# A minibinder along a strand of a Meiothermus VOC family protein

The starting design was a 69-residue minibinder that laid its second strand alongside a strand of its target, a VOC family protein from an unclassified Meiothermus. All structures and binding outcomes described here were predicted by a model, and none was measured in an experiment.

Target sequence: MDRMQHIALRTNRFEASIAFYAEVLGLSDIRVNLETGHLWVNLAEGFVLRFDHVDEAPDPSALVYLGLELENFAAVDERFSRVSLHTSIERDLREEYRHKQGPYGFIVRDPNGYRIKVFKYNVPESSKLAT

Starting design: MKKRLVIVKKDGKIVEVAYSGFTDFIIYAEDGKLYVKKGDKIVFEMPLDEDVDELKEFLKEKGIEVIEL

This is the structural model for those sequences.
């Protein structure tokens, strides 16, 4: 089975991007190549979020969001609290999806304007029985 | 998870850093220097082409093991 191994994005805010993914989002597995200007944020199952350092601000508009799925609802709540200490939450989806099928989570923007949807997909018991 | 920083050198110069297990320090390079930042404050800096003995001592006090490759 083929799998997606990484996504590569551009940033003209290299230091701020490192700080956002490590300090704000709490992703603790970071690699930086100083010669090539690459940031790798290592995620589960060997997936990599990569940023290439460039001079011009990227246009984030084509990327609706990147989905970061967490283990459970409690993990989402804990991460919401962490992120809220550092930056504004663009959209809080937790109440909307607390009791219906969909992404229990929130959306935040990184320094480049890329949206990160931090969530756990909710599949309520009533929804399971209906299918 | 162990707090760890891996440093890669080429021709005596730091060219790559990889770290895991901590999010309260940010390590980056600019204008030929490596910086360690806590929040908005630079708490350590060194030229990329110098040995890392002082960096190792600084980070060891913070519970971070430094590995040079």
């Amino acid at each position: 089975m083929d799998r997606m191994q990484h996504i590569a994005l551009r940033t003209n805010r290299f230091e701020a991007s490192i700080a956002f993914y490590a300090e704000v989002l709490g992703l603790s597995d970071i690699r930086v190549n100083l010669e090539t200007g690459h940031l790798w944020v290592n995620l589960a199952e060997g997936f990599v979020l990569r940023f290439d350092h460039v001079d011009e601000a990227p246009d984030p508009s084509a990327l609706v969001y990147l989905g970061l799925e967490l283990e459970n609802f409690a993990a989402v709540d804990e991460r919401f609290s962490r992120v809220s200490l550092h930056t504004s939450i663009e959209r809080d989806l937790r109440e909307e999806y607390r009791h219906k099928q969909g992404p229990y989570g929130f959306i935040v923007r990184d320094p480049n304007g890329y949206r990160i949807k931090v969530f756990k997909y909710n599949v309520p018991e009533s929804s399971k029985l209906a299918t | 998870m162990k707090k760890r920083l891996v440093i890669v050198k080429k021709d005596g110069k730091i060219v790559e850093v990889a770290y895991s297990g901590f999010t309260d320090f940010i390590i980056y390079a600019e204008d030929g220097k490596l910086y360690v930042k806590k929040g908005d404050k630079i708490v350590f800096e060194m030229p990329l082409d110098e040995d890392v003995d002082e960096l190792k001592e600084f980070l060891k006090e913070k519970g971070i093991e430094v590995i040079e490759l």

Backbone hydrogen bonds joined binder V15, V17, Y19 and G21 to target L34, V32, I30 and S28, respectively. Within this pairing, binder E16 formed a salt bridge with target R31 and a hydrogen bond with target N33. In the following loop, binder T23 rested against target A22, G26 and S28 and hydrogen-bonded to target R82.

The binder also met a target helix. Binder I26 lay against target I18 and A19, while binder Y28, E30 and K37 gathered around target E15. Each trial made one edit to the baseline, meaning the best design up to that point, and was compared with it.

## The paired strands

In trial 1, V15A ranked worse than the starting design. Alanine kept both the backbone hydrogen bond to target L34 and the contact with target E35, so the contacts did not explain the loss. One possibility is that valine, which branches at its beta carbon, held the strand's extended shape better.

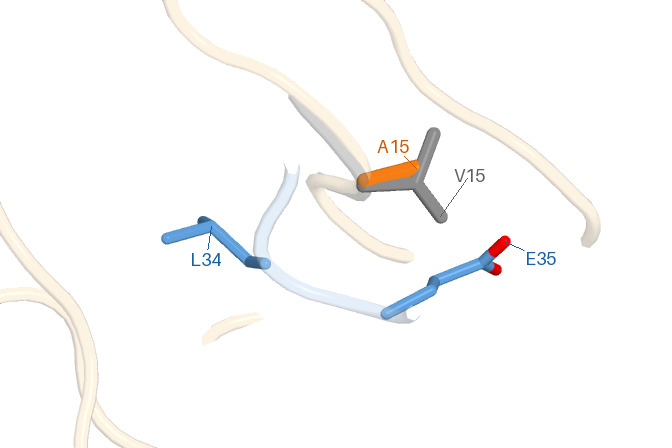
Binder edit V15A beside target L34 and E35, with the old side chain in gray, the new one in orange and target residues in blue. Throughout, dashed lines are the polar contacts of just the one model drawn; the text counts only contacts that most of the models share.

Trial 2, E16K, was computed to be strongly unfavorable. Glutamate had paired with the positive charge of target R31 and hydrogen-bonded to target N33, whereas the lysine variant could not be placed reliably on the target. Putting one positive charge beside another probably turned attraction into repulsion.

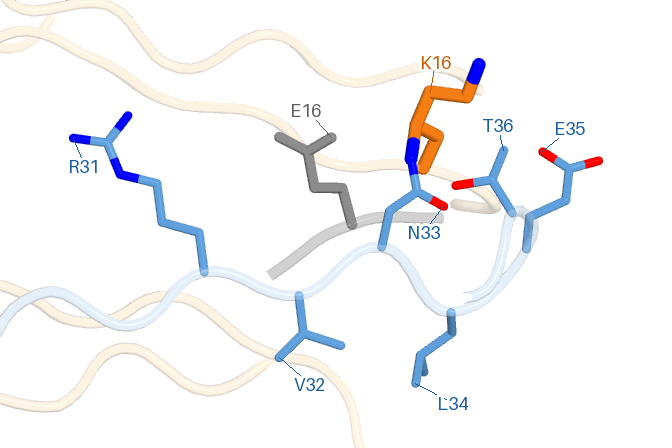
Binder edit E16K with the target stretch from R31 to T36.

Y19W, in trial 3, brought a large predicted gain and became the baseline. Tyrosine had rested only against target I30. Tryptophan preserved that contact and its backbone hydrogen bond, and also reached target I18 and V32. Its larger double ring plausibly covered more of the nonpolar patch that these residues formed between the target's helix and strand.

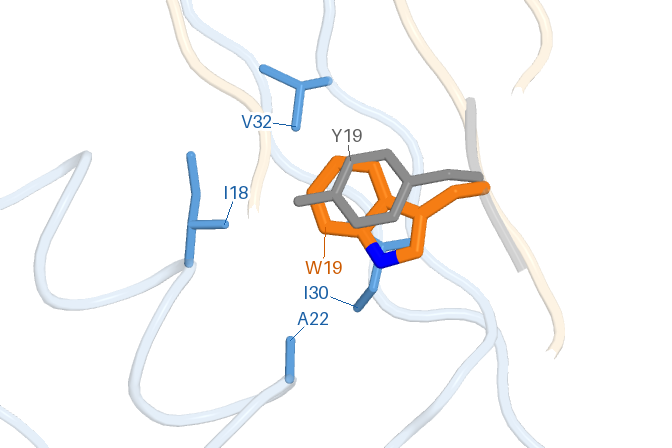
Binder edit Y19W among target I18, A22, I30 and V32.

The E16S edit of trial 4 was expected to reduce affinity relative to this new baseline. Serine made a hydrogen bond to the backbone of target V32, but gave up the salt bridge to target R31, the hydrogen bond to target N33 and the packing against both. The short, neutral side chain apparently recovered too little in exchange.

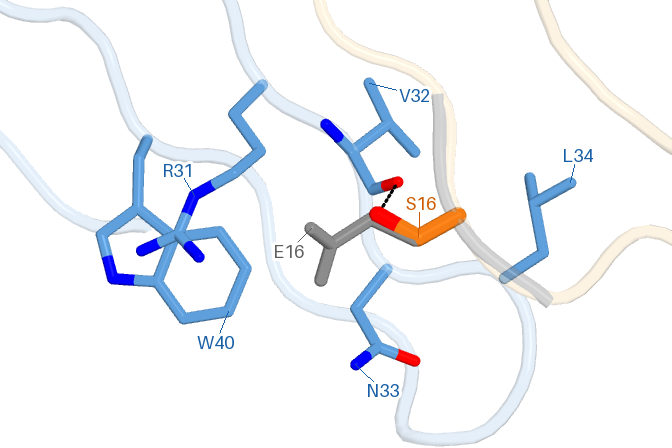
Binder edit E16S near target R31, V32, N33, L34 and W40.

Trial 5 tested V15L, which gave a predicted loss. Leucine retained the contacts with target L34 and E35, although nearby binder V17 no longer leaned on target V32. Whether that shift mattered was unclear. Leucine is nonpolar like valine but branches farther from the backbone, which may have suited the strand less well.

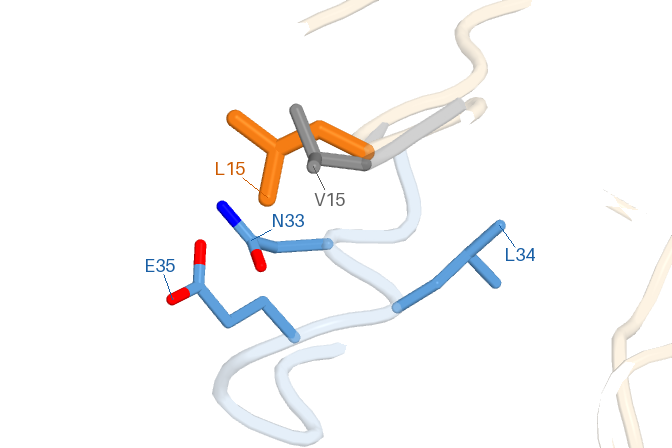
Binder edit V15L alongside target N33, L34 and E35.

## The third strand and its neighbor

In trial 6, I27M ranked better and was carried forward with Y19W. Both isoleucine and methionine at this third-strand position only grazed target I18 and V32, and the packing of binder V17 against target V32 was lost, so the contacts offered no clear reason for the gain. Flexible methionine may have fitted more comfortably near the patch covered by binder W19. Because the same V17 contact had disappeared with V15L, its loss alone was a poor guide to the outcome.

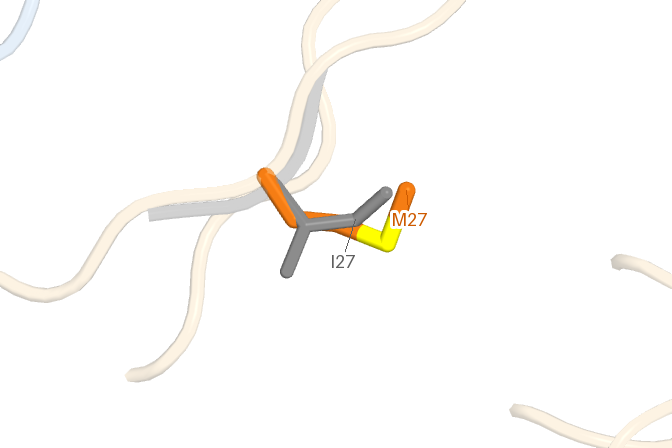
Binder edit I27M, with no target residue near enough to be drawn.

A18F was computed to be unfavorable in trial 7. Alanine had touched target R31, and phenylalanine spread across target D29, I30 and R31. The extra contact put a bulky nonpolar ring against two charged residues, where it may have hindered their access to water or crowded the paired strands. Covering more surface is most likely to help when the chemistry on both sides matches.

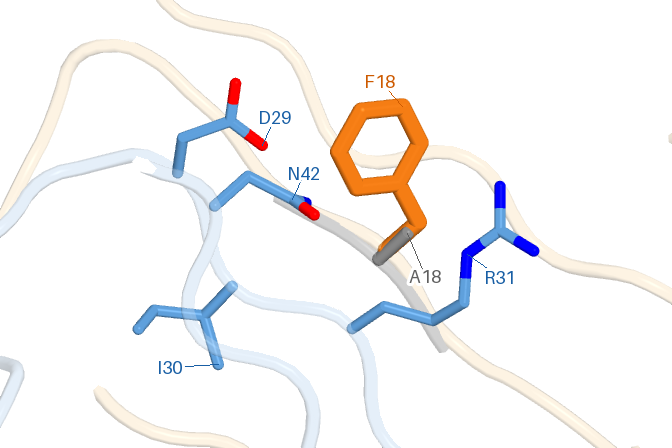
Binder edit A18F with target D29, I30, R31 and N42.

Trial 8, Y28F, left the ranking about the same, and the baseline kept tyrosine. Either ring lay against target E15. Since the edit removed only a hydroxyl group, that group seemed to contribute little here.

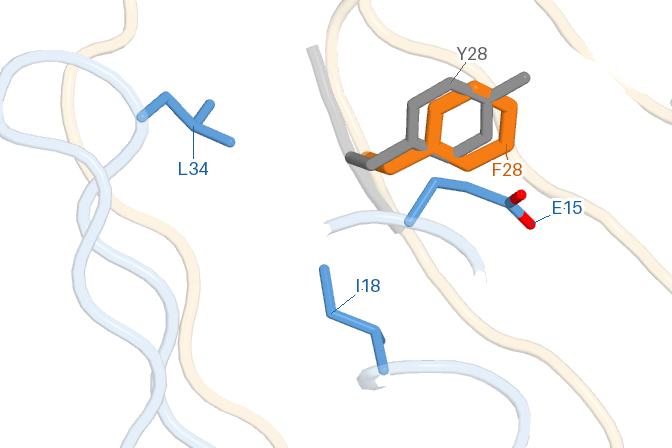
Binder edit Y28F near target E15, I18 and L34.

A large predicted loss followed E16L in trial 9. The model found no dependable arrangement for this complex, leaving no new contacts to interpret. Leucine could replace neither glutamate's salt bridge to target R31 nor its hydrogen bond to target N33. It fared worse than serine had, perhaps because it also brought nonpolar bulk into a polar site.

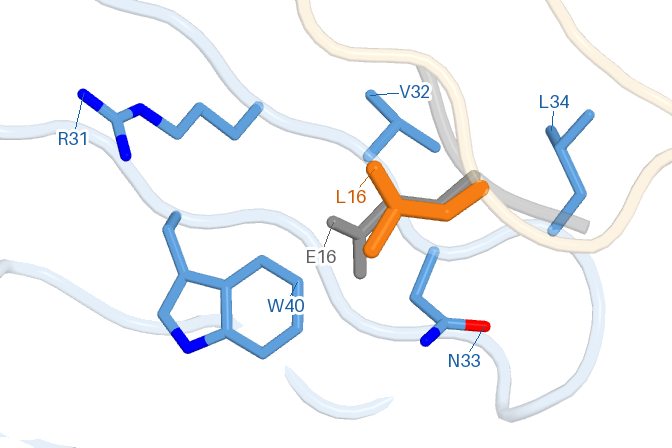
Binder edit E16L with target R31, V32, N33, L34 and W40.

## Outlying positions and the ends of the strand pairing

In trial 10, D40K was computed to be roughly neutral and was not retained. Neither residue at this binder loop position made lasting contact with the target, which probably explained why reversing the charge mattered so little.

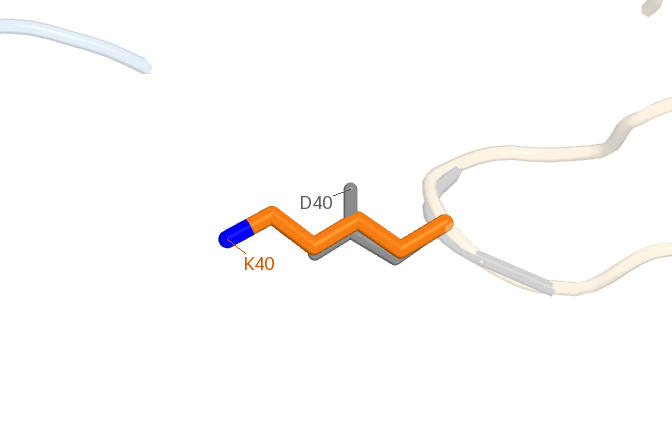
Binder edit D40K, with no target residue within drawing distance.

S20T produced no clear predicted change in trial 11, so serine stayed. It had only brushed target S28 and D29, while threonine settled more fully against target D29. An extra methyl group beside a charged residue apparently offered little benefit.

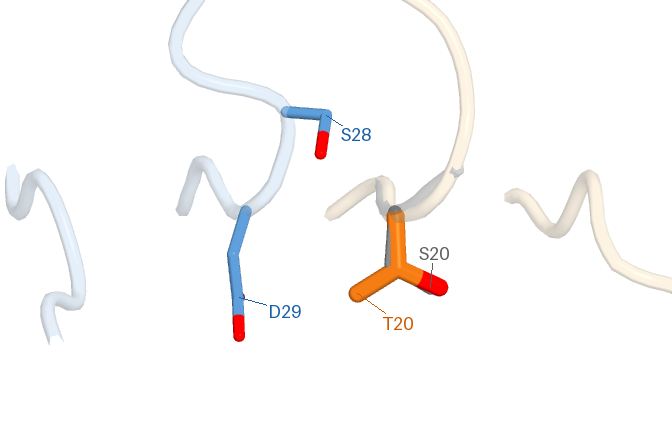
Binder edit S20T next to target S28 and D29.

Trial 12 introduced V15M and ranked far worse. Methionine still made the backbone hydrogen bond to target L34 and still touched target E35, leaving the size of the loss unexplained. Alanine, leucine and methionine all lack valine's beta branch, so a preference for that compact, strand-favoring shape was a reasonable inference.

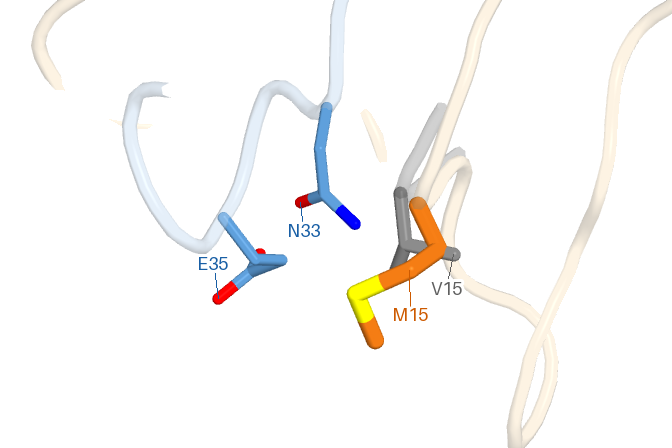
Binder edit V15M beside target N33 and E35.

With E45Q, in trial 13, predicted affinity was essentially unchanged, and the baseline stood. This position on the binder's fifth strand had no persistent contact with the target before or after the edit. Removing its charge presumably left the interface undisturbed.

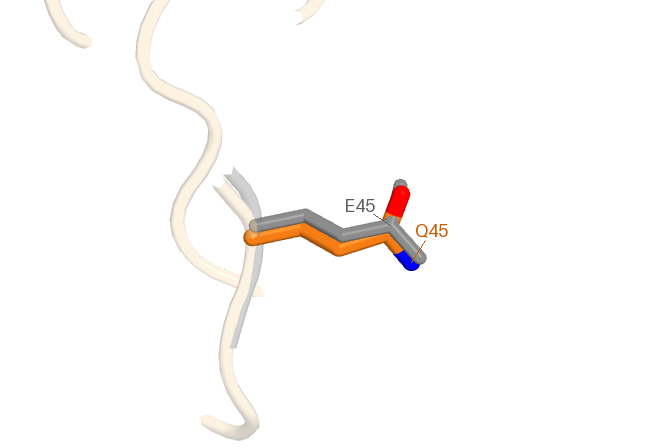
Binder edit E45Q, with no target residue close enough to appear.

## Around the nonpolar patch and along the target strand

M27H, in trial 14, was expected to reduce affinity sharply. Methionine had made only glancing contact with target I18 and V32, yet with histidine the binder's placement became uncertain. A rigid, polar ring may have disrupted packing that either isoleucine or methionine could support, possibly within the binder itself.

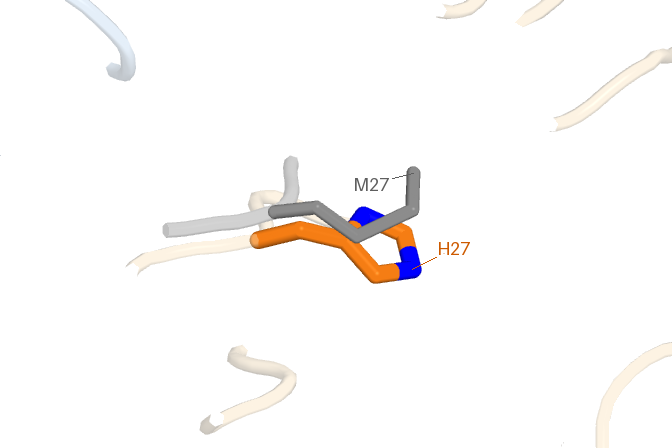
Binder edit M27H, with no target residue in range of the close-up.

In trial 15, E16R ranked far below the baseline. Glutamate's interactions with target R31 and N33 gave way to a complex that could not be modelled with confidence. Arginine is a good hydrogen bond donor, but like lysine it would bring a positive charge toward target R31. Taken together, the edits here suggested that the site favored an acidic partner.

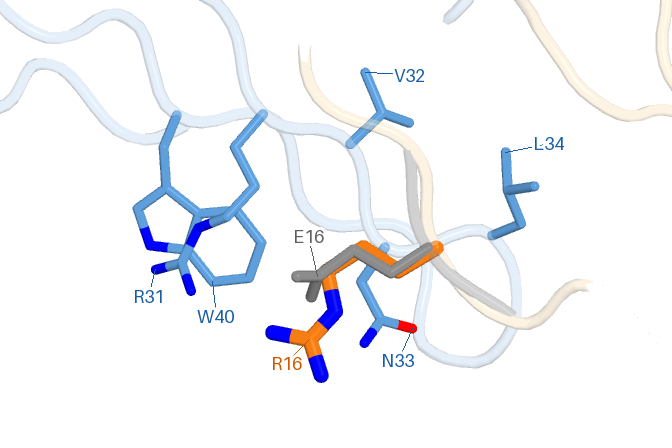
Binder edit E16R, laid onto the earlier design's pose, with target R31, V32, N33, L34 and W40.

Trial 16, I14L, was computed to be unfavorable. Both side chains only skimmed target L34, but the hydrogen bond from binder E16 to target N33 disappeared. Moving the side chain's branch point may have shifted the strand enough to disturb an interaction two residues away.

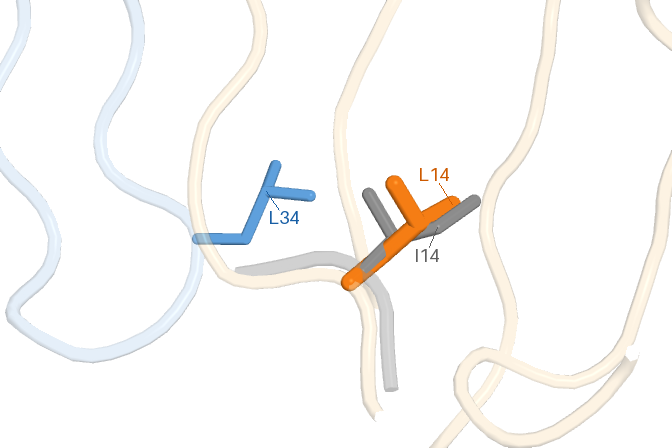
Binder edit I14L near target L34.

The reversion W19Y caused a large predicted loss in trial 17. Tyrosine held on to target I30 through packing and the backbone hydrogen bond, but no longer reached target I18 or V32. Binder E30 also ceased to lie near the like charge of target E15, and any relief from that did not compensate. Tryptophan's advantage therefore persisted with binder M27 present.

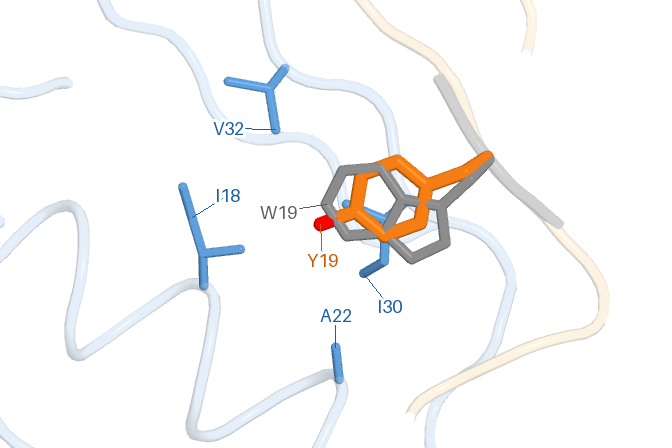
Binder edit W19Y among target I18, A22, I30 and V32.

In trial 18, W19I was computed to be highly unfavorable. Isoleucine kept the contacts with target I30 and lost those with target I18 and V32. Elsewhere, binder T23 gained a contact with target L27, and binder E30 was no longer close to target E15. Nonpolar character alone seemed insufficient at this position without the reach of the tryptophan ring.

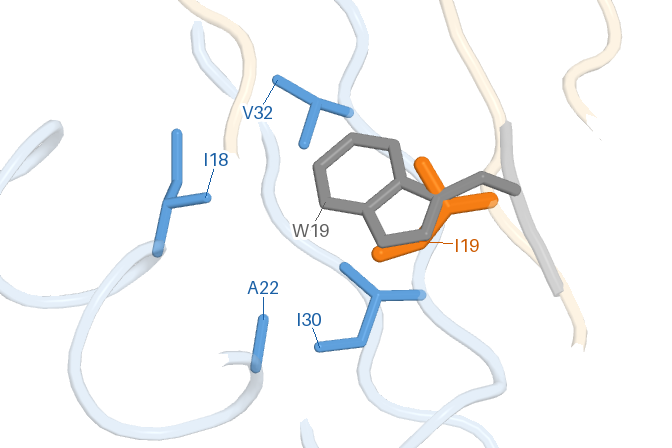
Binder edit W19I with target I18, A22, I30 and V32.

## The interface as a whole

The best design carried Y19W and I27M. It ranked far better than the starting design, and its interface was predicted with confidence.

Final design: MKKRLVIVKKDGKIVEVAWSGFTDFIMYAEDGKLYVKKGDKIVFEMPLDEDVDELKEFLKEKGIEVIEL

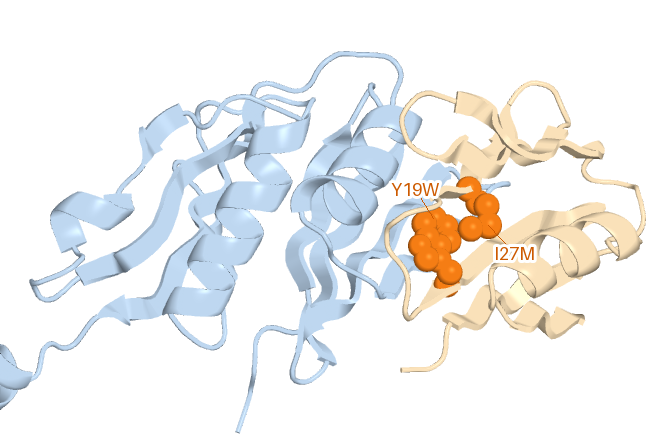
The whole final complex, with the target in pale blue, the binder in pale orange and the side chains changed by Y19W and I27M as orange spheres.

The predictions favored a binder that paired its backbone with the target stretch from S28 to L34 and presented two chemically different anchors. One was tryptophan at binder position 19, spanning target I18, I30 and V32 where tyrosine and isoleucine fell short. The other was glutamate at binder position 16, meeting target R31 and N33. Serine there was a predicted loss, and leucine or a positive charge a large one.

Around these anchors, the predictions preferred the binder's beta-branched I14 and V15, alanine over phenylalanine at its position 18, and a nonpolar residue at its position 27, where methionine ranked best and histidine far worse. The edits at binder positions 20, 28, 40 and 45 made little difference. Binder T23, I26 and K37 kept their contacts but were never edited, so their preferences remained unknown. Overall, the predictions favored broad aromatic cover for the target's nonpolar patch and an acid beside target R31, and they disfavored positive charge or nonpolar bulk next to that arginine.